Fitting a minibinder to an SCP2 sterol-binding domain

How can a small helical protein grip a surface where oily side chains, which are favorable to bury, lie beside charged ones, which are costly to strip of water? This site on the SCP2 sterol-binding domain-containing protein of Spirosoma spitsbergense poses that problem.

Target sequence: MKTKHTVSQAIEHLQSKLSFQTMNQIQTIFGFHFKDINEDYTLDAQNENGRGWLKGSPAMNQLNATIQVTLTSEDFAKLVFGELNPMAGMATGRMWLKGDFKQALKLDRLLKG

Starting binder sequence: SQREILRRLKERLRELAERYGVEGEEEYKAIEHTVELREKYADEESEELERMFERFYETAREELDKLVQ

The predicted pose of the binder on its target:
């Protein structure tokens, strides 16, 4: 990546790849907190009827997330566009996970998508 | 095995804290946190989860080695 990407560009990229089949492979709800801009997003991929990417926290969207991901908006874009390895993100503290660790598989599936 | 990988990471973390005092470094804290999350769900097994944690282990080992170079 030679151009800095916004959070909106990263989410649009992931949304363009998010099919009903992909939602069925994920079958959960993520919360994302972007600590540098103090904004929250929700990925509703609970099933084929999931609403996809939503602005606001899971609570604000009346949803229950199984995993919460905290990182900067810049690092989120780097993950999405392949400039930051998810394992390196976790090992360096750039991506902080809370909740059921087995749900991290679903994040990996989303990013590979 | 997953118990062996967890044991090796925990042993390495203890060694680094004792010999080099790096427990305040972000990488140390992040790896410690991830180990704690994995241990909380240690009896939930899948081949895919195990392979993902093996990938994490290789990356974590490299990051810990960098802390003492």
């Amino acid at each position: 990546m030679k151009t800095k990407h916004t959070v909106s560009q990263a989410i649009e990229h992931l949304q363009s790849k998010l099919s009903f089949q992909t939602m069925n492979q994920i079958q959960t709800i993520f919360g994302f907190h972007f600590k540098d801009i103090n904004e929250d997003y929700t990925l509703d991929a609970q099933n084929e009827n999931g609403r996809g990417w939503l602005k606001g926290s899971p609570a604000m969207n009346q949803l229950n997330a199984t995993i919460q991901v905290t990182l900067t908006s810049e690092d989120f874009a780097k993950l999405v566009f392949g400039e930051l390895n998810p394992m390196a993100g976790m090992a360096t503290g750039r991506m902080w996970l809370k909740g059921d660790f087995k749900q991290a598989l679903k994040l990996d599936r989303l990013l590979k998508g | 095995s997953q118990r062996e990988i967890l044991r090796r990471l925990k042993e390495r973390l203890r060694e680094l804290a004792e010999r080099y005092g790096v427990e305040g470094e972000e990488e140390y804290k992040a790896i410690e946190h991830t180990v704690e999350l994995r241990e909380k769900y240690a009896d939930e097994e899948s081949e895919e989860l195990e392979r993902m944690f093996e990938r994490f282990y290789e990356t974590a080992r490299e990051e810990l080695d960098k802390l003492v170079q």

The 69-residue binder meets the target mainly through its second and third helices. Residues numbered 87 or higher always belong to the target, and the others named here to the binder. All structures and outcomes are computed predictions, untested by experiment. Each variant is made from, and compared with, the template, meaning the best design so far.

In helix 2, the binder's Glu26 grazes the target's Thr92, while Ala30 lightly touches Met90 through Gly93 and Trp96. Does E26D+A30D loosen the binder's hold? Yes, the predicted hold is greatly reduced, and no reliable pose emerges. Forcing a carboxylate against the target may be costly, but the two substitutions cannot be separated here.

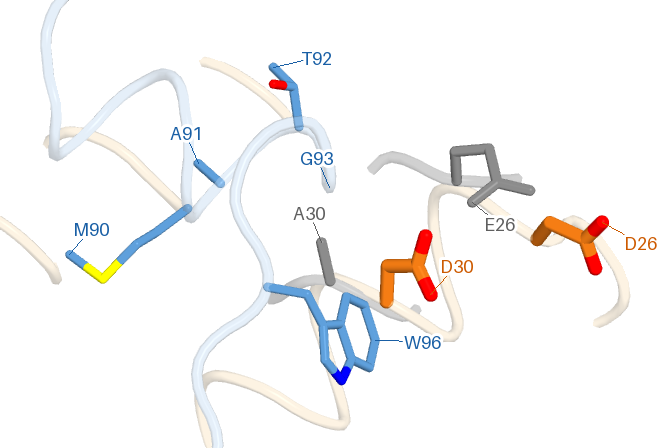
E26D+A30D overlaid on the template's pose, with old side chains gray, new ones orange, and target Met90 through Gly93 and Trp96 blue. Dashes in these pictures mark polar contacts in a single prediction; only those that persist from model to model count as bonds in the text.

Phe56, in helix 3, rests on the target's Met90 and Ala91. If the template acquires F56W, which way does binding move? Sharply downward, the prediction says. Trp56 meets Met87 instead, suggesting that the larger ring cannot sit where phenylalanine does.

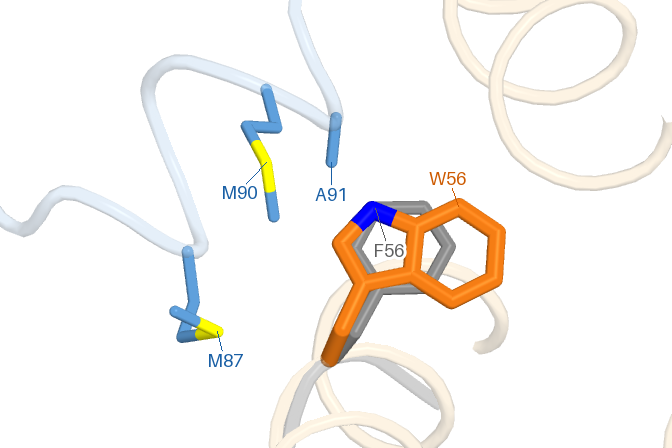
F56W beside target Met87, Met90 and Ala91.

Tyr41, in helix 2, lies against the target's Asp100. Would Y41N make the binder better? Probably not; it looks far worse, with no dependable placement. A small polar amide may offer too little nonpolar surface.

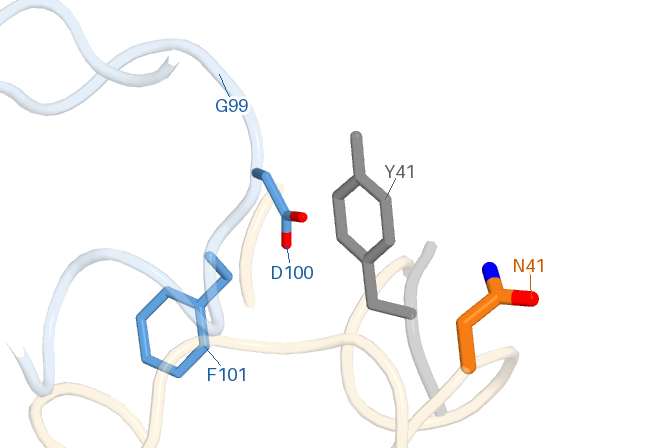
Y41N overlaid on the template's pose, near target Gly99, Asp100 and Phe101.

Say we introduce E63L in helix 3, where the glutamate contacts the target's Thr92. Gain, loss or no real change? A large predicted loss. The binding mode becomes uncertain, perhaps because leucine suits the surroundings of the threonine hydroxyl less well.

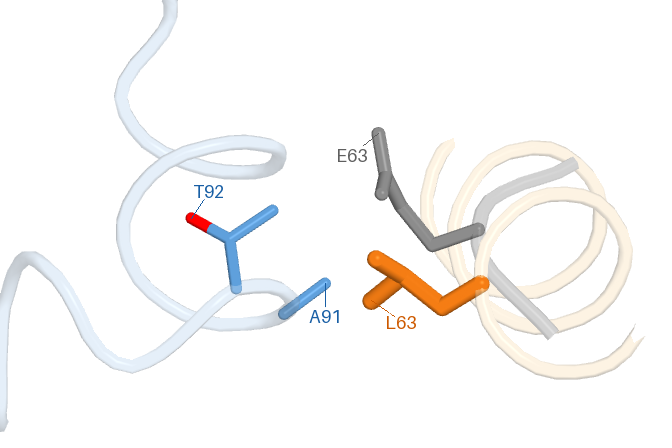
E63L beside target Ala91 and Thr92.

In helix 3, Glu48 touches the target's Leu105 and forms a salt bridge with Arg109, while Phe56 covers Met90 and Ala91. Does E48K+F56M improve affinity? No, predicted affinity drops steeply, leaving no trustworthy pose. Lysine may repel Arg109 and methionine lacks the ring's broad face, so either could be responsible.

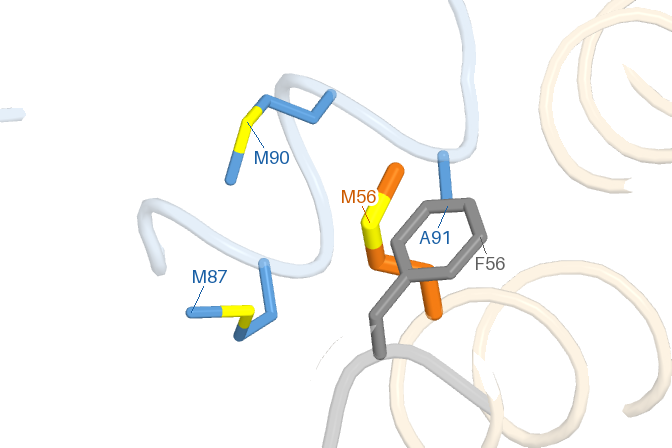
The F56M substitution beside target Met87, Met90 and Ala91.

His33, in helix 2, lies against the target's Trp96 and hydrogen-bonds to it and to the Leu97 backbone; Ala30 skims the surface nearby. Does A30N+H33E weaken the grip? Yes, severely in the prediction, which cannot place the binder with confidence. Lost histidine contacts or crowding at position 30 could explain it.

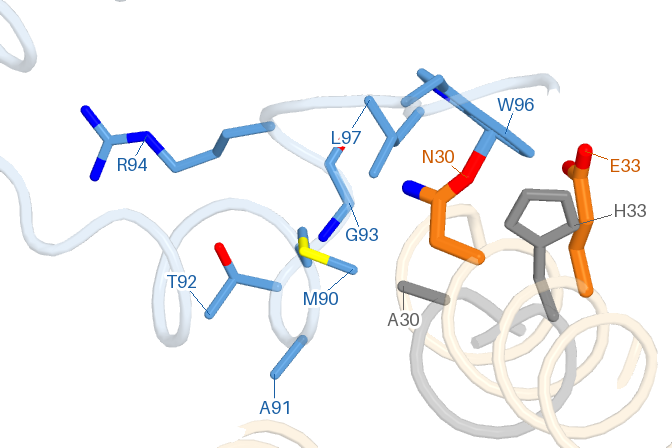
A30N+H33E beside target Met90 through Arg94, Trp96 and Leu97.

Glu27, in helix 2, leans on the target's Thr92. Where would binding go with E27A? Far downward, most likely. No convincing complex emerges, possibly because this position needs a polar group.

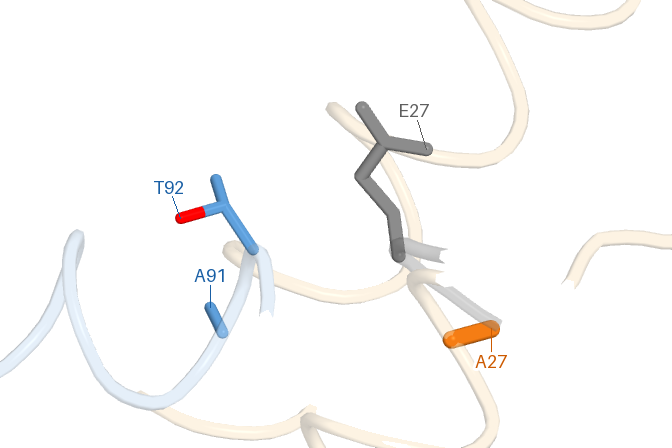
E27A overlaid on the template's pose, near target Ala91 and Thr92.

Thr59, in helix 3, sits against the target's Met87 and Ala88. Would T59W be an improvement? Probably not; it looks much worse, and its pose is unresolved. An indole is likely too bulky for a space that fits threonine.

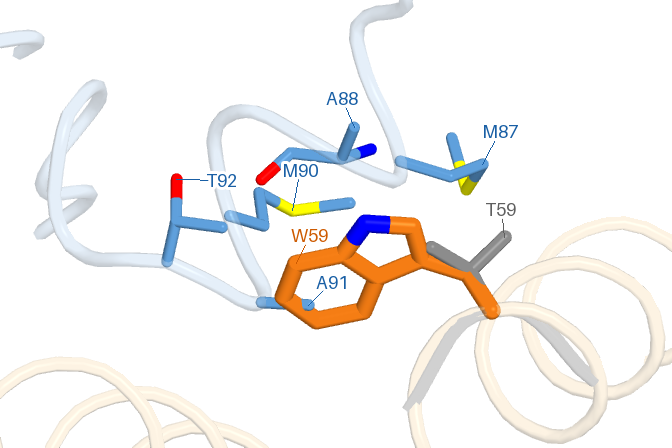
T59W overlaid on the template's pose, near target Met87, Ala88 and Met90 through Thr92.

Suppose E27K reverses the charge of the glutamate touching the target's Thr92. Does binding gain, lose or hold level? No real change is predicted, and the template stays. Lys27 keeps the contact, so the sign of the charge seems unimportant beside this neutral residue.

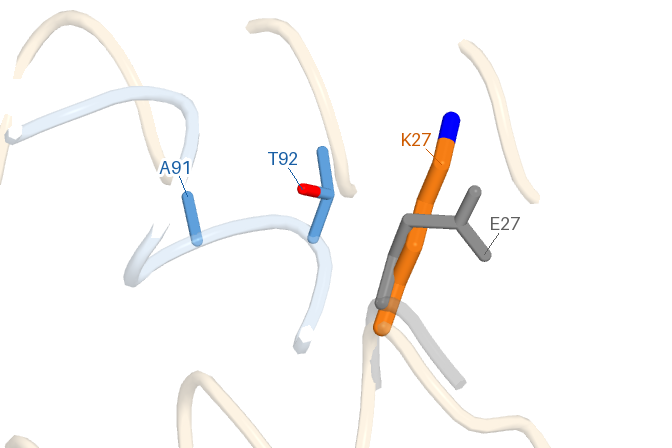
E27K beside target Ala91 and Thr92.

Does E27S, which shortens that same neighbor of Thr92, raise affinity? No, predicted affinity is steady, and the substitution is not kept. Ser27 only brushes Ala91 and Thr92. Since glutamate, lysine and serine serve where alanine does not, polarity may matter more than reach, though the contacts do not show why.

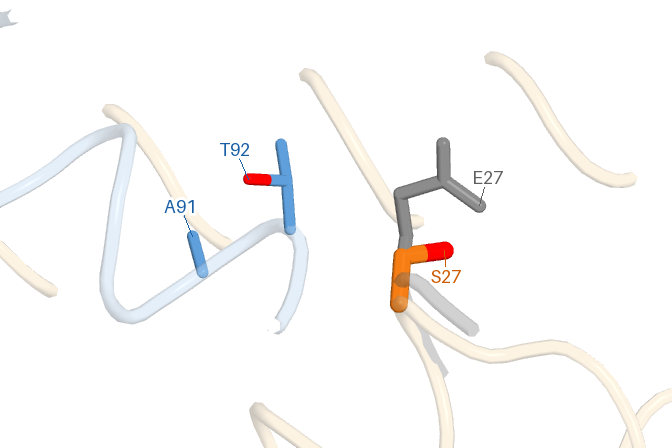
E27S beside target Ala91 and Thr92.

Met52, in helix 3, reaches among the target's Met87, Phe101, Ala104 and Leu105. Does M52I reduce the hold? Yes, the modelled hold falls greatly, without a settled pose. Isoleucine is also hydrophobic, so its shorter reach and branching near the backbone are the likelier problems.

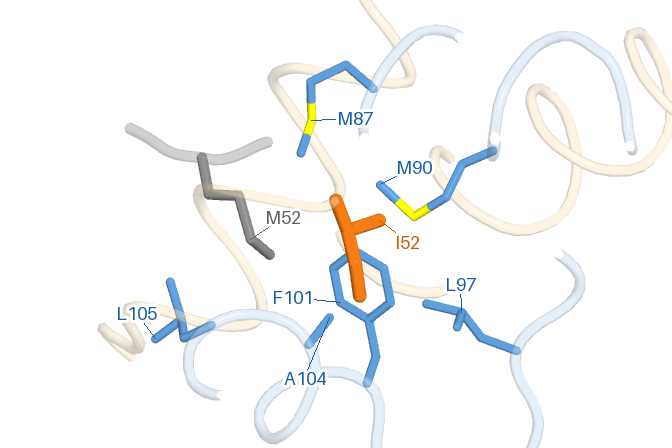
M52I overlaid on the template's pose, among target Met87, Phe101, Ala104 and Leu105.

Glu48 pairs with the target's Arg109 and touches Leu105. Which direction would binding take with E48M? Steeply downward, most likely, with the binder's position left in doubt. Methionine could still cover leucine but cannot form a salt bridge, which points to the charge as important.

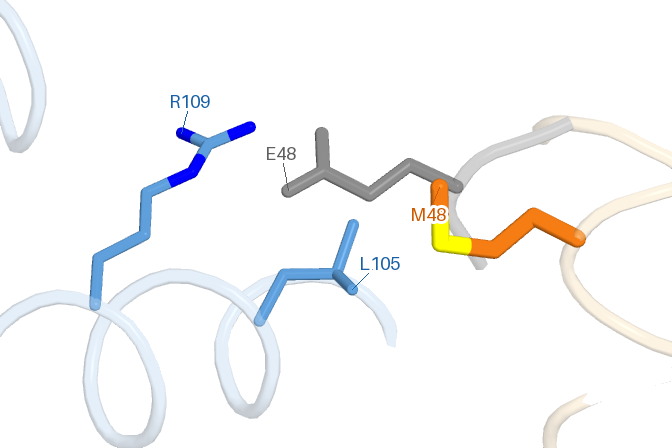
E48M overlaid on the template's pose, near target Leu105 and Arg109.

Would Y41V, replacing the ring that lies on the target's Asp100, make a better binder? Probably, yes, and this variant becomes the template. Val41 retains the contact, while the binder's Lys40 now touches Asp100 and hydrogen-bonds to the Gly99 backbone. A compact side chain may let this target loop approach; given the asparagine result, it apparently must also be nonpolar.

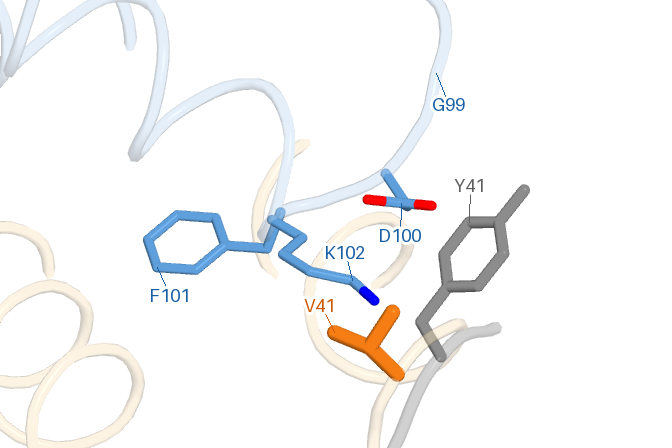
Y41V beside target Gly99 through Lys102.

Leu37, in helix 2, now contacts the target's Leu97, Asp100 and Phe101, with a hydrogen bond between its backbone and that of Phe101. Say we make L37Q: gain, loss or neither? A heavy computed loss, with no credible pose. Burying an amide between Leu97 and Phe101 is probably too costly.

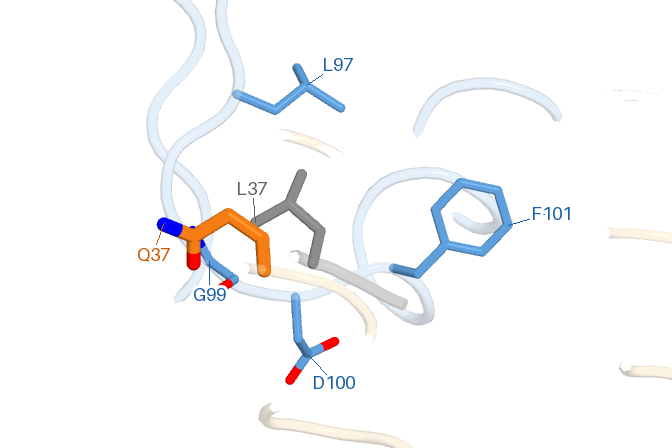
L37Q overlaid on the template's pose, near target Leu97 and Gly99 through Phe101.

Arg38, next along helix 2, lies on the target's Phe101. Does R38M increase affinity? Yes, predicted affinity improves, and R38M joins Y41V in the template. Met38 stays on Phe101, which Val41 and Phe56 now also reach, although Leu49 leaves Phe101 and Leu105. Methionine plausibly covers the ring without bringing a charge into a hydrophobic cluster.

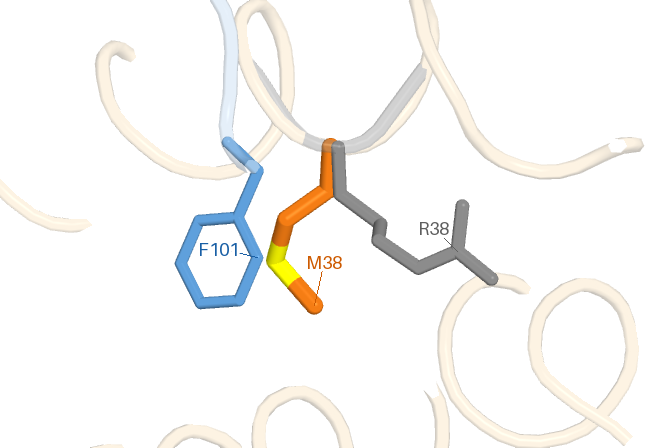
R38M beside target Phe101.

Ala30 still only skims the target's Met90 through Gly93 and Trp96. Does A30D alone weaken the hold? Yes, drastically in the prediction, and the pose becomes unreliable. There seems to be little room or water for a carboxylate, which could also account for the result of E26D+A30D.

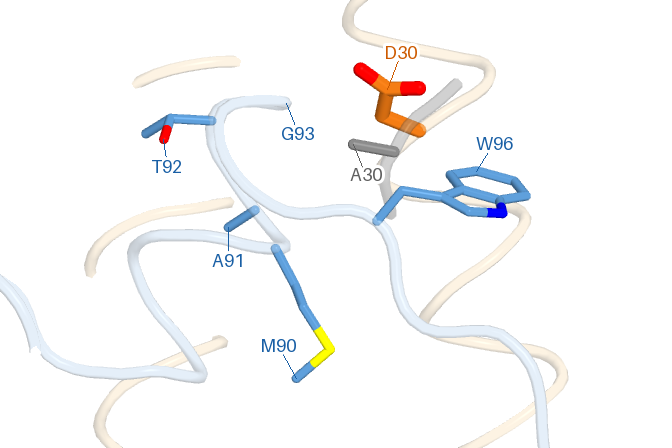
A30D beside target Met90 through Gly93 and Trp96.

Leu37 remains against the target's Leu97, Asp100 and Phe101. Where does binding head if the template takes L37F? Far downward, by the prediction. Phe37 keeps those contacts and the backbone hydrogen bond and adds Lys98 and Gly99, while Met52 loses its contact with Asp108. The contacts do not readily explain so large a drop, though the ring may strain the fit.

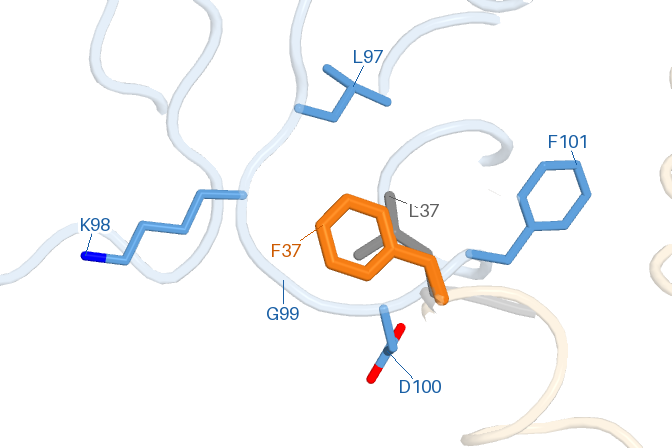
L37F beside target Leu97 through Phe101.

Glu26 just reaches the target's Thr92 and Gly93. Would E26M improve the binder? Probably not; it looks about the same and is not carried forward. Met26 settles against Gly93, but a peripheral contact with glycine presumably adds little.

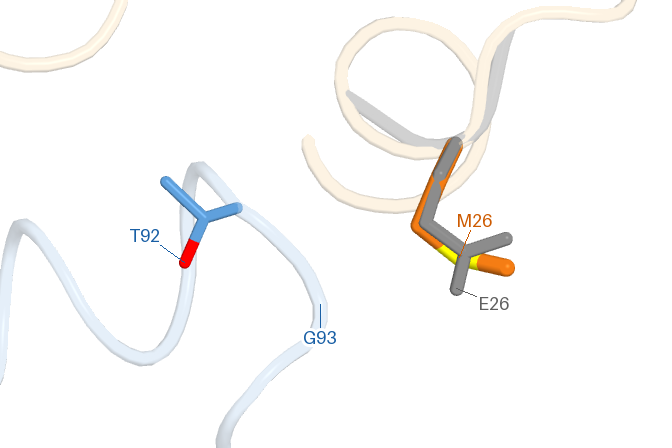
E26M beside target Thr92 and Gly93.

Glu26 grazes the target's Thr92 and Gly93, while Met52 contacts Met87, Phe101, Ala104, Leu105 and Asp108. Suppose we build E26D+M52F. Gain, loss or no real change? A predicted gain, and both substitutions are kept. Asp26 only brushes Thr92, and Phe52 keeps all of methionine's partners except Asp108. Elsewhere, Ala30 settles on Thr92, His33 regains its hydrogen bond to Trp96, and Leu49 returns to Leu105. Leu37 loses its Asp100 contact and its backbone bond to Phe101, and Lys40 its bond to Gly99. An aromatic ring may fill the hydrophobic patch better, but neither substitution is tested alone.

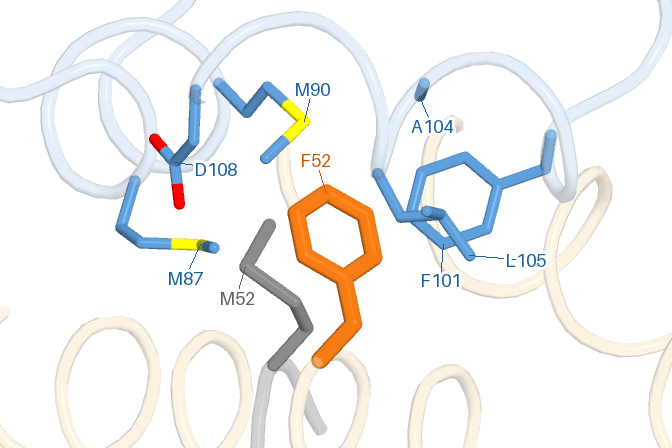
The M52F substitution among target Met87, Met90, Phe101, Ala104, Leu105 and Asp108.

The best design overall is E26D+R38M+Y41V+M52F, which is predicted to be far better than the start and has a confidently modelled interface.

Its sequence: SQREILRRLKERLRELAERYGVEGEDEYKAIEHTVELMEKVADEESEELERFFERFYETAREELDKLVQ

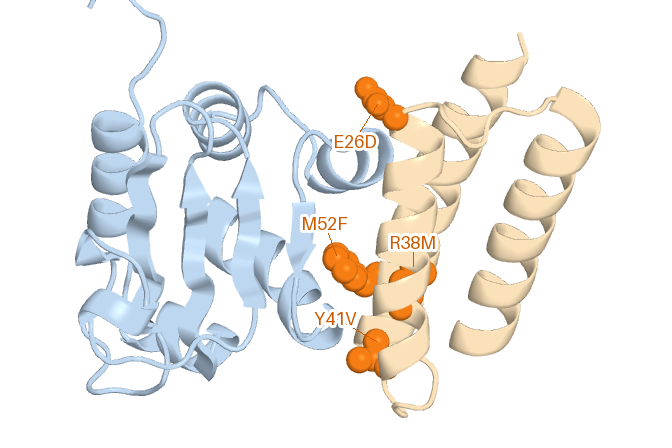
The whole final complex, with the target pale blue, the binder pale orange and the side chains that differ from the start as orange spheres.

The predictions favor a closely fitted, largely nonpolar cradle around the target's Phe101, built from binder positions 34, 37, 38, 41, 52 and 53. They prefer leucine at 37, methionine at 38 and compact valine at 41, with methionine or, alongside Asp26, phenylalanine at 52. Next to this, Phe56 and a small Thr59 suit the target helix running from Met87 to Ala91.

Around that core, the predictions favor keeping polar partners: Glu48 for the target's Arg109, Glu63 by Thr92, and probably His33 for Trp96 and Leu97, though it is never changed alone. The salt bridges from Glu44 to Lys102 and from Arg55 to Asp108 are present but unprobed. Position 26 appears tolerant, and 27 accepts polar side chains of varied length and charge. The changes to avoid are aspartate at 30, polar amides at 37 or 41, isoleucine at 52, and larger aromatic side chains at 37, 56 or 59. On this surface, added bulk or extra contacts alone do not ensure better predicted binding.